The surface covered by this antibody Fv is a face of beta strands, with hydrophobic side chains set among charged ones, together with an adjoining helix and loops. It belongs to a heavy-metal-associated domain-containing protein from Fodinibius.

Target sequence: MQQSMKEKNIISENLKVLVFSSDINTRIKANRTKKELMALDGVYRADVDLDDPDKVLRIECHPQYEAALIEEKMTKLGFRSDRLI

Starting Fv: VH: QVQLQQSGPGLVKPSQTLSLTCGISGDSISNYGSYWNWLRQSPSRGLEWLGRTYKLSSGGNDYAVSMKSRITINPDTSRNQFSLQLNSVTPEDTAVYYCARVGAIGGILTPQIFDVWGRGTLVTVSS VL: QSVLTQPPSASGTPGQRVTISCSGSSSNIGRSAVNWYQQVPGKPPKLLIYYNNKRPSGVSDRFSGSKSGTSASLAISGLQSEDEADYYCEALEVVPVSLVFGGGTKLTVL

Co-folded model of the target and the binder:
């Protein structure tokens, strides 16, 4: 709830990019992850590069968005993630 | 310290392809934390963003709508550089062309802040 | 026609304060931070202000920026002859994604 209130109070005037390695390894998993992350308030774009050996997840989000929220969501979806950027 | 070195011909004939290269030192074309852009500047249109490439996923390119039909930007990881190809040029494409980086500032990567610029290449399109 | 509107010129005398305006819309400045670039003739643009009002390392505190609604302003205090340059504002257009610039303002120090 504090993260949700923090996100709602932040003006969407800029974009921030977060980058993670992951173990997302199929298009079905990638499409589900994209849908679930895009549903989070303050996440504007999410992409998984299945051709990258690190299965990179790239997030465009609000400047105040915390990477830990992405990692927590990934864990709930059953995936590993490690922040790269 | 990141630096950009531009190269390419300064004279191109109408209907041909304008081709420029931007070499990178102090950073990598494969850095997920960077965007690699081409812009141009002319007296009649001022500064114009043409497009960018970045490592990965959804195709790794964004192009200005006005340029989409004629432009290609390609990374070259082995040479740590990226290129601009602009097809079917006319004299209205005469401009100084710049490559530019977007990188993290204050630990935050935003996709819109050009923090390093090449020196520019004047390209004249003329018979 | 540039997407963001700037006055084509501005002037002042040494020691004065000069402001340069940048006018946009709800689809760019209204939703995006504004960045400013200084361009000395014959050189590439240099980042001067980012995130509306922040200065990169090495930029004098005589330069300041602000944003209100769909407009932004660059202020230069204690004007010096070295400030004679072109100044450009820039913002993100979010649908479709595009980086848009003002037409530039030529600042003359008298």
């Amino acid at each position: 709830m504090q993260q949700s209130m923090k996100e709602k109070n932040i003006i969407s005037e800029n974009l921030k990019v977060l980058v993670f390695s992951s173990d997302i390894n199929t298009r079905i998993k990638a499409n589900r992850t994209k849908k679930e992350l895009m549903a989070l308030d303050g996440v504007y774009r999410a992409d998984v590069d299945l051709d990258d050996p690190d299965k990179v997840l790239r997030i465009e989000c609000h400047p105040q968005y915390e990477a830990a929220l992405i990692e927590e969501k990934m864990t709930k979806l059953g995936f590993r993630s490690d922040r790269l950027i | 310290q990141v630096q950009l070195q531009q190269s390419g011909p300064g004279l191109v004939k109408p209907s041909q392809t304008l081709s420029l290269t931007c070499g990178i030192s102090g950073d990598s074309i494969s850095n997920y934390g960077s965007y690699w852009n081409w812009l141009r500047q002319s007296p009649s249109r001022g500064l114009e963003w043409l497009g960018r490439t970045y490592k990965l996923s959804s195709g790794g390119n964004d192009y200005a709508v006005s340029m989409k039909s004629r432009i290609t930007i390609n990374p070259d990881t082995s040479r740590n550089q990226f290129s601009l190809q602009l097809n079917s040029v006319t004299p209205e494409d005469t401009a100084v062309y710049y490559c530019a980086r977007v990188g993290a500032i204050g630990g935050i990567l935003t996709p819109q802040i050009f923090d390093v610029w090449g020196r520019g290449t004047l390209v004249t399109v003329s018979s | 026609q540039s997407v963001l509107t700037q006055p084509p010129s501005a002037s002042g005398t040494p020691g004065q304060r000069v402001t340069i305006s940048c006018s946009g819309s709800s689809s760019n400045i209204g939703r995006s931070a504004v960045n400013w670039y200084q361009q000395v003739p014959g050189k590439p643009p240099k980042l001067l202000i980012y995130y509306n009002n922040k200065r990169p390392s090495g930029v004098s505190d005589r330069f300041s920026g602000s944003k209100s609604g769909t407009s932004a302003s660059l202020a230069i205090s204690g004007l010096q002859s070295e400030d004679e340059a072109d100044y450009y504002c820039e913002a993100l257009e979010v649908v479709p994604v595009s980086l848009v610039f003002g037409g530039g303002t030529k600042l003359t120090v008298l």

All structures here are predictions, and effects on binding are read from their interface scores rather than measured. Numbering runs sequentially along each chain, not by an antibody scheme. Each candidate is made from the incumbent, the best design so far. The first incumbent is the starting Fv, which has no reliable predicted pose on the target.

## Candidate 1

Heavy-chain Y35->I and L56->N give a poorer predicted binder. Neither this candidate nor the incumbent is placed with confidence, so contacts cannot explain the difference.

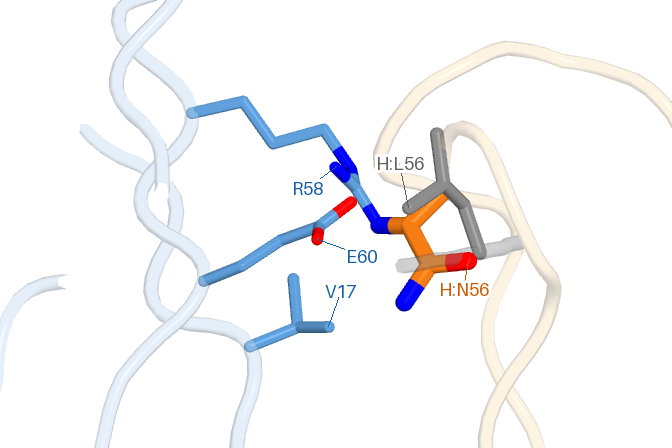
Heavy-chain L56->N near target V17, R58 and E60, with the old side chain gray, the new one orange and the target residues blue. Throughout, dashed lines are the polar contacts of just the one model drawn; the text counts only contacts that most of the models share.

## Candidate 2

With heavy-chain Y32->R and light-chain R31->V, predicted affinity decreases. One loop gains a positive charge and another loses one, while the pose stays unsettled.

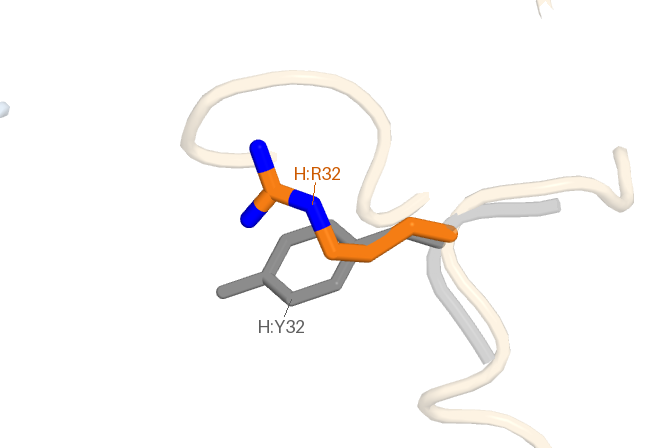
Heavy-chain Y32->R, with no target residue close enough to draw.

## Candidate 3

Heavy-chain Q112->R and light-chain L92->T are predicted to impair binding. Both lie in CDR3 loops, but there is no dependable interface in which to interpret them.

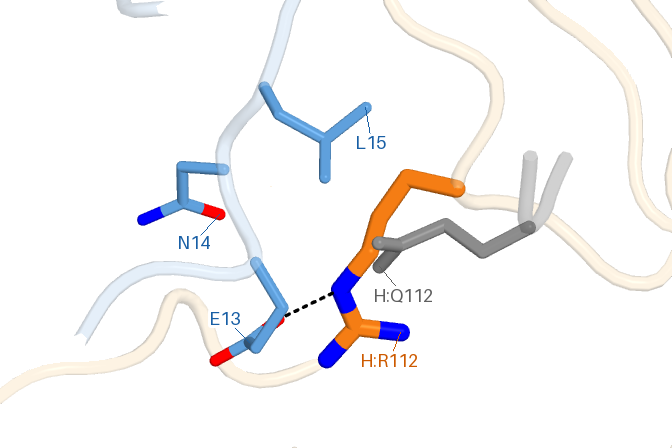
Heavy-chain Q112->R beside target E13, N14 and L15.

## Candidate 4

Heavy-chain Y32->L, S58->H and Q112->F leave the score about level. Altering all three heavy-chain CDRs yields no clear docking, and the mutations are dropped.

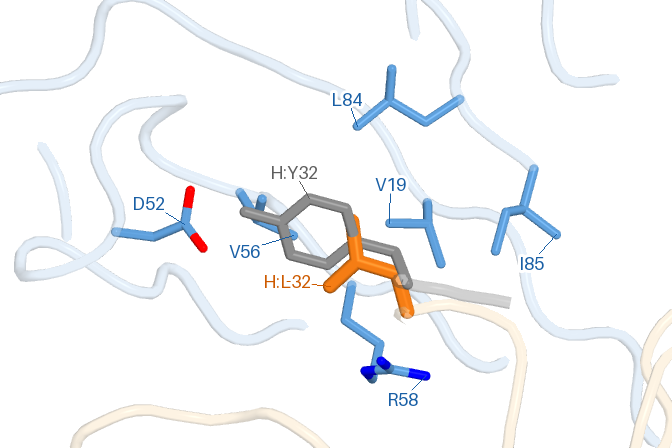
Heavy-chain Y32->L with target V19, D52, V56 and R58.

## Candidate 5

Heavy-chain Y35->E and S57->L make little difference to predicted affinity. The placement remains uncertain, and the starting Fv stays the incumbent.

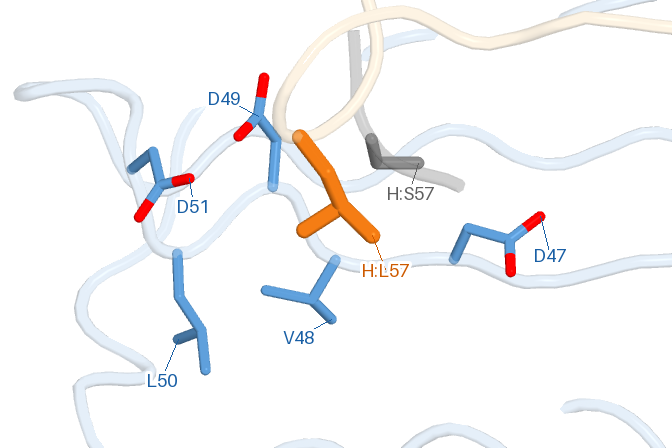
Heavy-chain S57->L alongside target D47 through D51.

## Candidate 6

Light-chain R31->Y, Y51->F and L92->I roughly tie with the incumbent and are not kept. Without a trustworthy pose, a tie says little about what these positions tolerate.

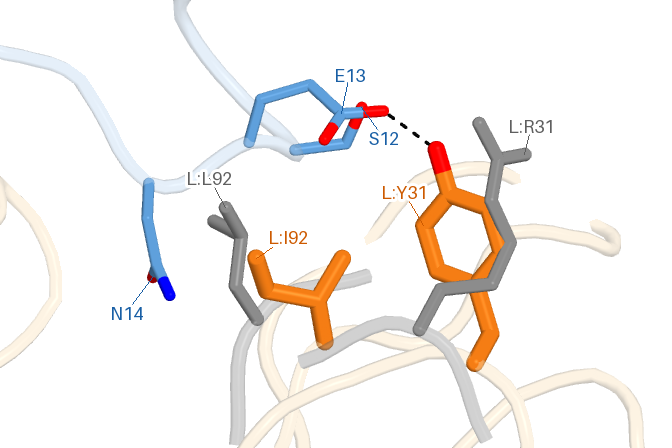
Light-chain R31->Y and L92->I near target S12, E13 and N14.

## Candidate 7

The combination of heavy-chain Y32->E, S57->R and S58->K is inferior by the score. It adds three charged side chains, none with an identifiable partner on the target.

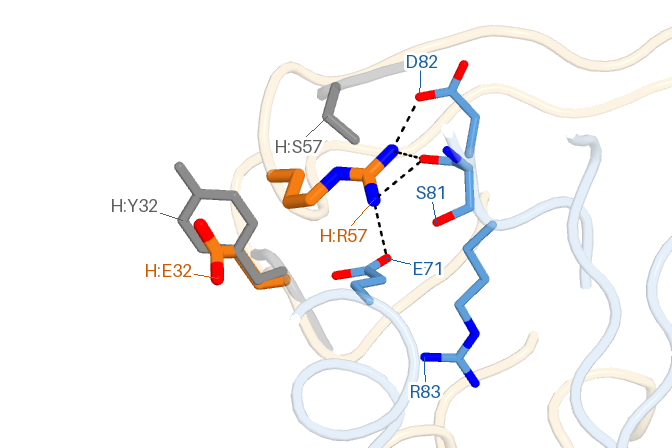
Heavy-chain Y32->E and S57->R with target E71, S81, D82 and R83.

## Candidate 8

After heavy-chain Y54->S and light-chain N52->L, predicted binding is essentially unchanged. These CDR2 mutations leave the docking unresolved and are set aside.

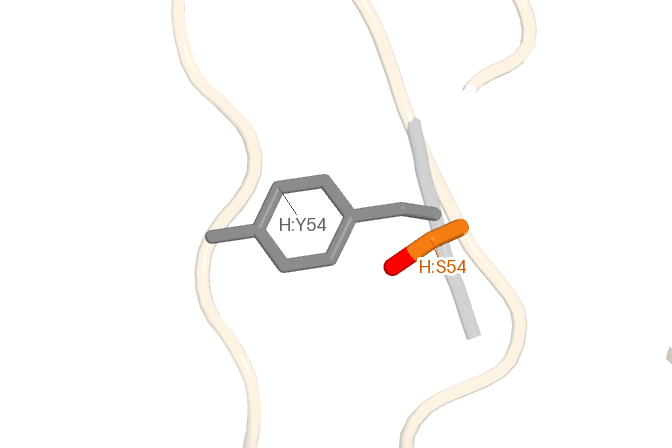
Heavy-chain Y54->S, with no target residue within drawing range.

## Candidate 9

Heavy-chain Y32->R and S57->G with light-chain Y51->G are predicted to diminish binding. Two aromatic rings go, and glycines can loosen loops, but no reliable contacts support either explanation.

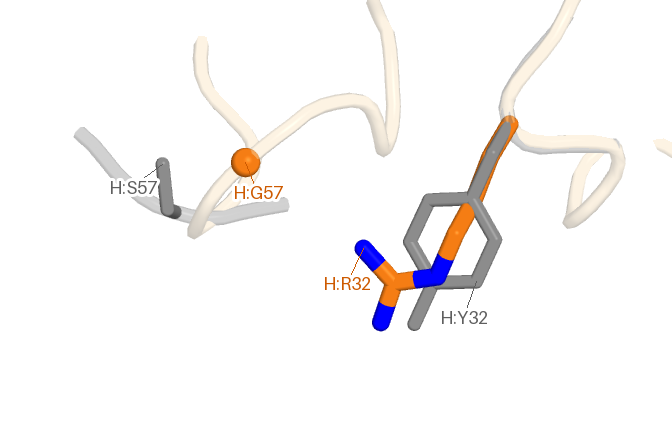
Heavy-chain Y32->R and S57->G, with no target residue near enough to show.

## Candidate 10

Heavy-chain Q112->S and light-chain A33->P make a poorer predicted binder. The pose is again too uncertain to suggest why, and the starting Fv stands.

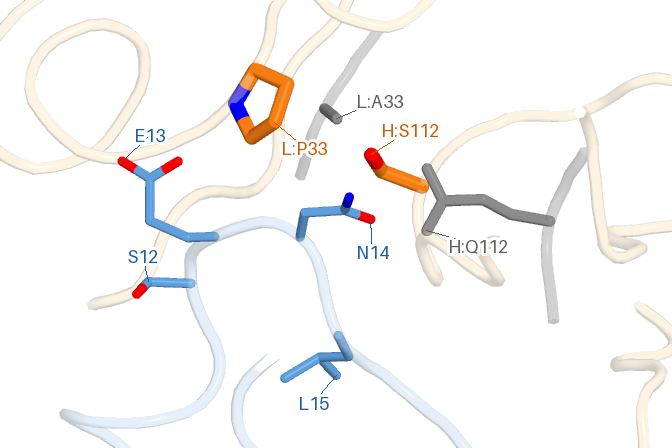
Light-chain A33->P and heavy-chain Q112->S near target S12 through L15.

## Candidate 11

With light-chain Y51->A and V97->P, predicted affinity increases, and this candidate becomes the incumbent. The Fv now takes a defined pose, yet the new residues do little in it directly. Light-chain A51 in CDR-L2 has no consistent target contact, and P97 in CDR-L3 only grazes target I11. Removing a bulky ring or stiffening a loop may help the rest of the Fv settle, but the two effects cannot be separated.

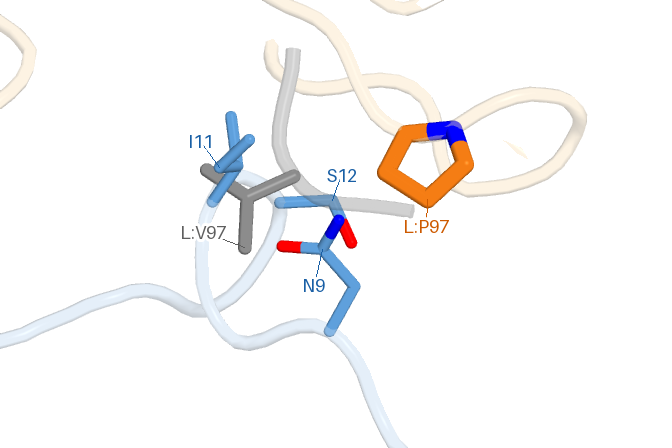
Light-chain V97->P near target N9, I11 and S12.

## Candidate 12

Heavy-chain G33->V and Y54->K are predicted to impair binding, and the pose becomes unreliable. In the incumbent, heavy-chain G33 just reaches target I85, while Y54 in CDR-H2 hydrogen-bonds to target R45 and rests against target R58. A lysine near two arginines is plausibly repelled, although the valine may also contribute.

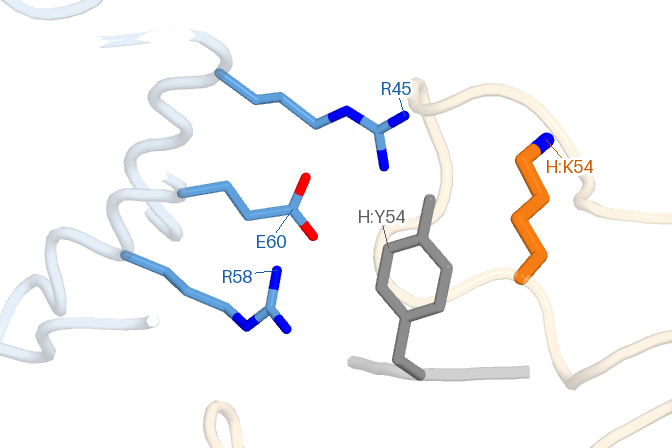
Heavy-chain Y54->K with target R45, R58 and E60.

## Candidate 13

Heavy-chain Y35->F with light-chain R31->E is inferior by the score and no longer docks convincingly. The incumbent's Y35, in CDR-H1, lies against target V17 and hydrogen-bonds to target R58 and E60, and phenylalanine lacks the hydroxyl for those bonds. Light-chain R31, in CDR-L1, forms a salt bridge with target E13, which glutamate would tend to repel. Either loss could account for the result.

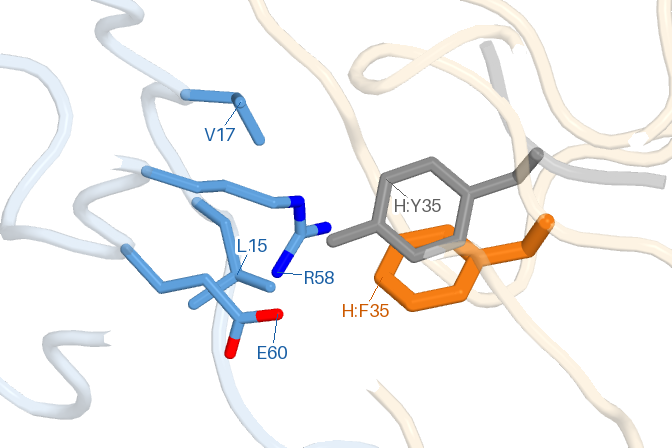
Heavy-chain Y35->F among target L15, V17, R58 and E60.

## Candidate 14

With light-chain R31->Y and E93->P, predicted affinity decreases. The salt bridge to target E13 gives way to glancing tyrosine contacts with target I11 and S12. Light-chain position 93 has no stable target contact before or after, so the lost charge pair is the likelier cause, though proline could also distort CDR-L3.

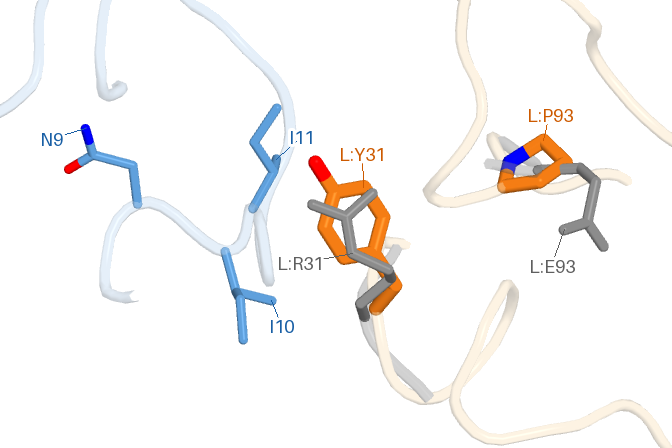
Light-chain R31->Y and E93->P with target N9, I10 and I11.

## Candidate 15

Heavy-chain G33->F and Y54->F are predicted to boost binding greatly, and both pass into the new incumbent. Where glycine only brushed target I85, heavy-chain F33 lays a ring on target V17 and V19. Heavy-chain F54 gives up the hydrogen bond to target R45 but packs against both that arginine and target R58, and the backbone of heavy-chain G60 gains a hydrogen bond to target R45. Covering the hydrophobic valines is a plausible source of the gain, though neither mutation is tested alone.

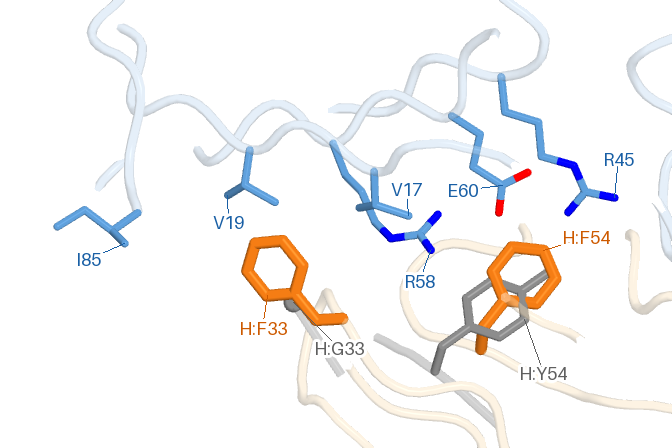
Heavy-chain G33->F and Y54->F with target V17, V19, R45 and R58.

## Candidate 16

Heavy-chain Y32->Q and R52->K give a far poorer predicted binder, with no credible pose. The incumbent's Y32 nestles against target V19, D49, V56 and R58, hydrogen-bonds to target D49 and D52, and bonds through its backbone to target R58. Heavy-chain R52 packs against target I11. Glutamine can form hydrogen bonds but lacks the ring's broad surface, which probably matters here, although the lysine's share is unknown.

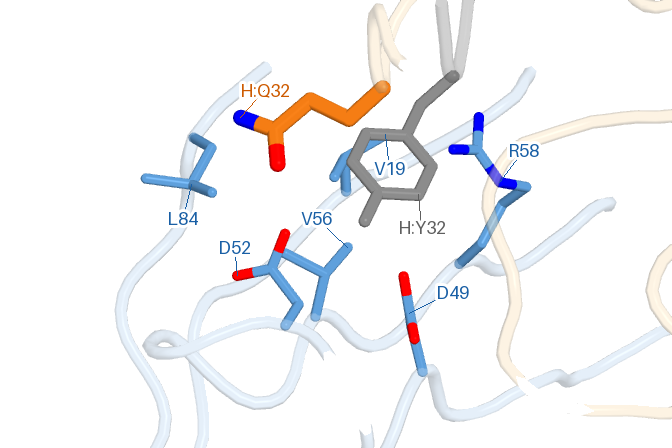
Heavy-chain Y32->Q among target V19, D49, D52, V56 and R58.

## Candidate 17

Heavy-chain K55->R and P111->D are predicted to diminish binding. Arginine preserves the salt bridge to target D49. In CDR-H3, aspartate trades proline's packing on target L15 for packing and a hydrogen bond with target N14.

The pose also shifts. Heavy-chain Q112 now meets target L15, and light-chain A33 makes a backbone hydrogen bond with target E13. However, heavy-chain Y32 loses its packing on target D49, light-chain L92 loses its packing on target S12, and heavy-chain G60 no longer bonds to target R45. Heavy-chain R52 also comes close to that like-charged arginine. These scattered costs seem to outweigh the new contacts.

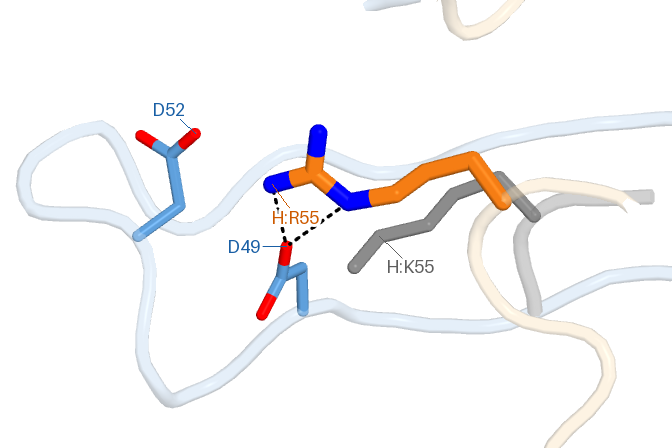
Heavy-chain K55->R beside target D49 and D52.

## Candidate 18

The combination of heavy-chain L109->R and P111->F with light-chain A33->P is far superior by the score and becomes the incumbent. Heavy-chain F111 spreads across target L15, K16 and V17, where proline covered only L15. Heavy-chain R109 gives up leucine's packing on target V17 and merely skims target K16 and I85. Light-chain P33 lightly touches target N14, where alanine had no steady contact. The wider aromatic packing looks the likeliest contributor, but the three mutations are scored together.

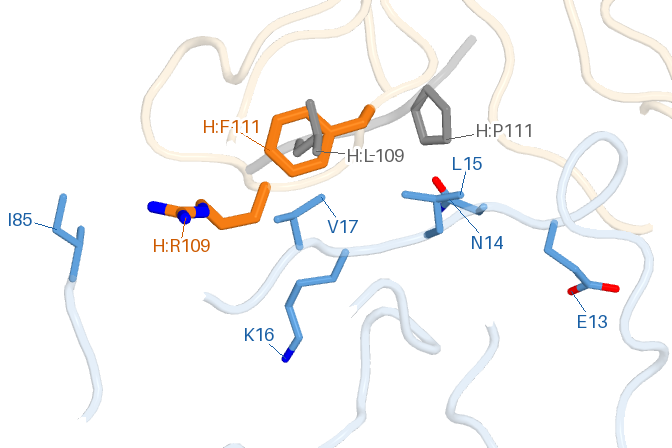
Heavy-chain P111->F and L109->R with target L15, K16, V17 and I85.

## The resulting design

Candidate 18 is the best overall and a far better predicted binder than the start. It carries heavy-chain G33->F, Y54->F, L109->R and P111->F, with light-chain A33->P, Y51->A and V97->P.

Final Fv: VH: QVQLQQSGPGLVKPSQTLSLTCGISGDSISNYFSYWNWLRQSPSRGLEWLGRTFKLSSGGNDYAVSMKSRITINPDTSRNQFSLQLNSVTPEDTAVYYCARVGAIGGIRTFQIFDVWGRGTLVTVSS VL: QSVLTQPPSASGTPGQRVTISCSGSSSNIGRSPVNWYQQVPGKPPKLLIYANNKRPSGVSDRFSGSKSGTSASLAISGLQSEDEADYYCEALEVVPPSLVFGGGTKLTVL

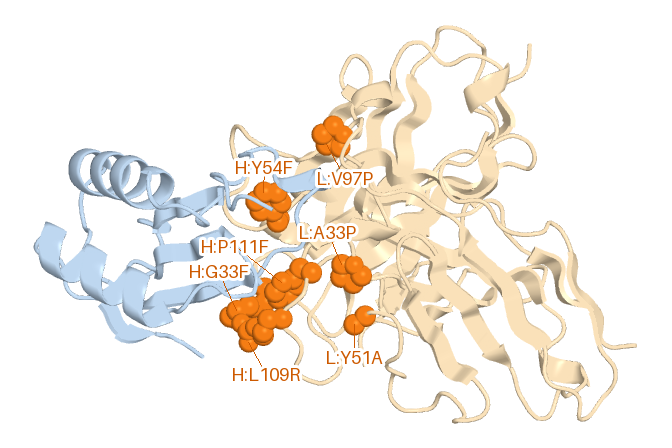
The whole final complex, with the target pale blue, the binder pale orange and side chains that differ from the start as orange spheres.

The predictions favor aromatic cover for target L15, V17 and V19, supplied by heavy-chain Y32, F33, Y35 and F111. Tyrosine suits heavy-chain positions 32 and 35, where it also hydrogen-bonds to charged target residues. Phenylalanine suits heavy-chain positions 33 and 111, and also 54, against target R45 and R58.

Around this core they favor complementary charges: heavy-chain K55 with target D49, heavy-chain framework D62 with target R45, and light-chain R31 with target E13. Hydrophobic heavy-chain W49 and light-chain L92 and V94 cover the target stretch from I11 to N14, where heavy-chain Q112 bonds to the backbone.

Because every mutation is tested in company, the cautions are inferences. The predictions argue against removing the ring at heavy-chain 32 or the hydroxyl at heavy-chain 35, placing a positive charge at heavy-chain 54 or a negative one at heavy-chain 111, and giving up the arginine at light-chain 31.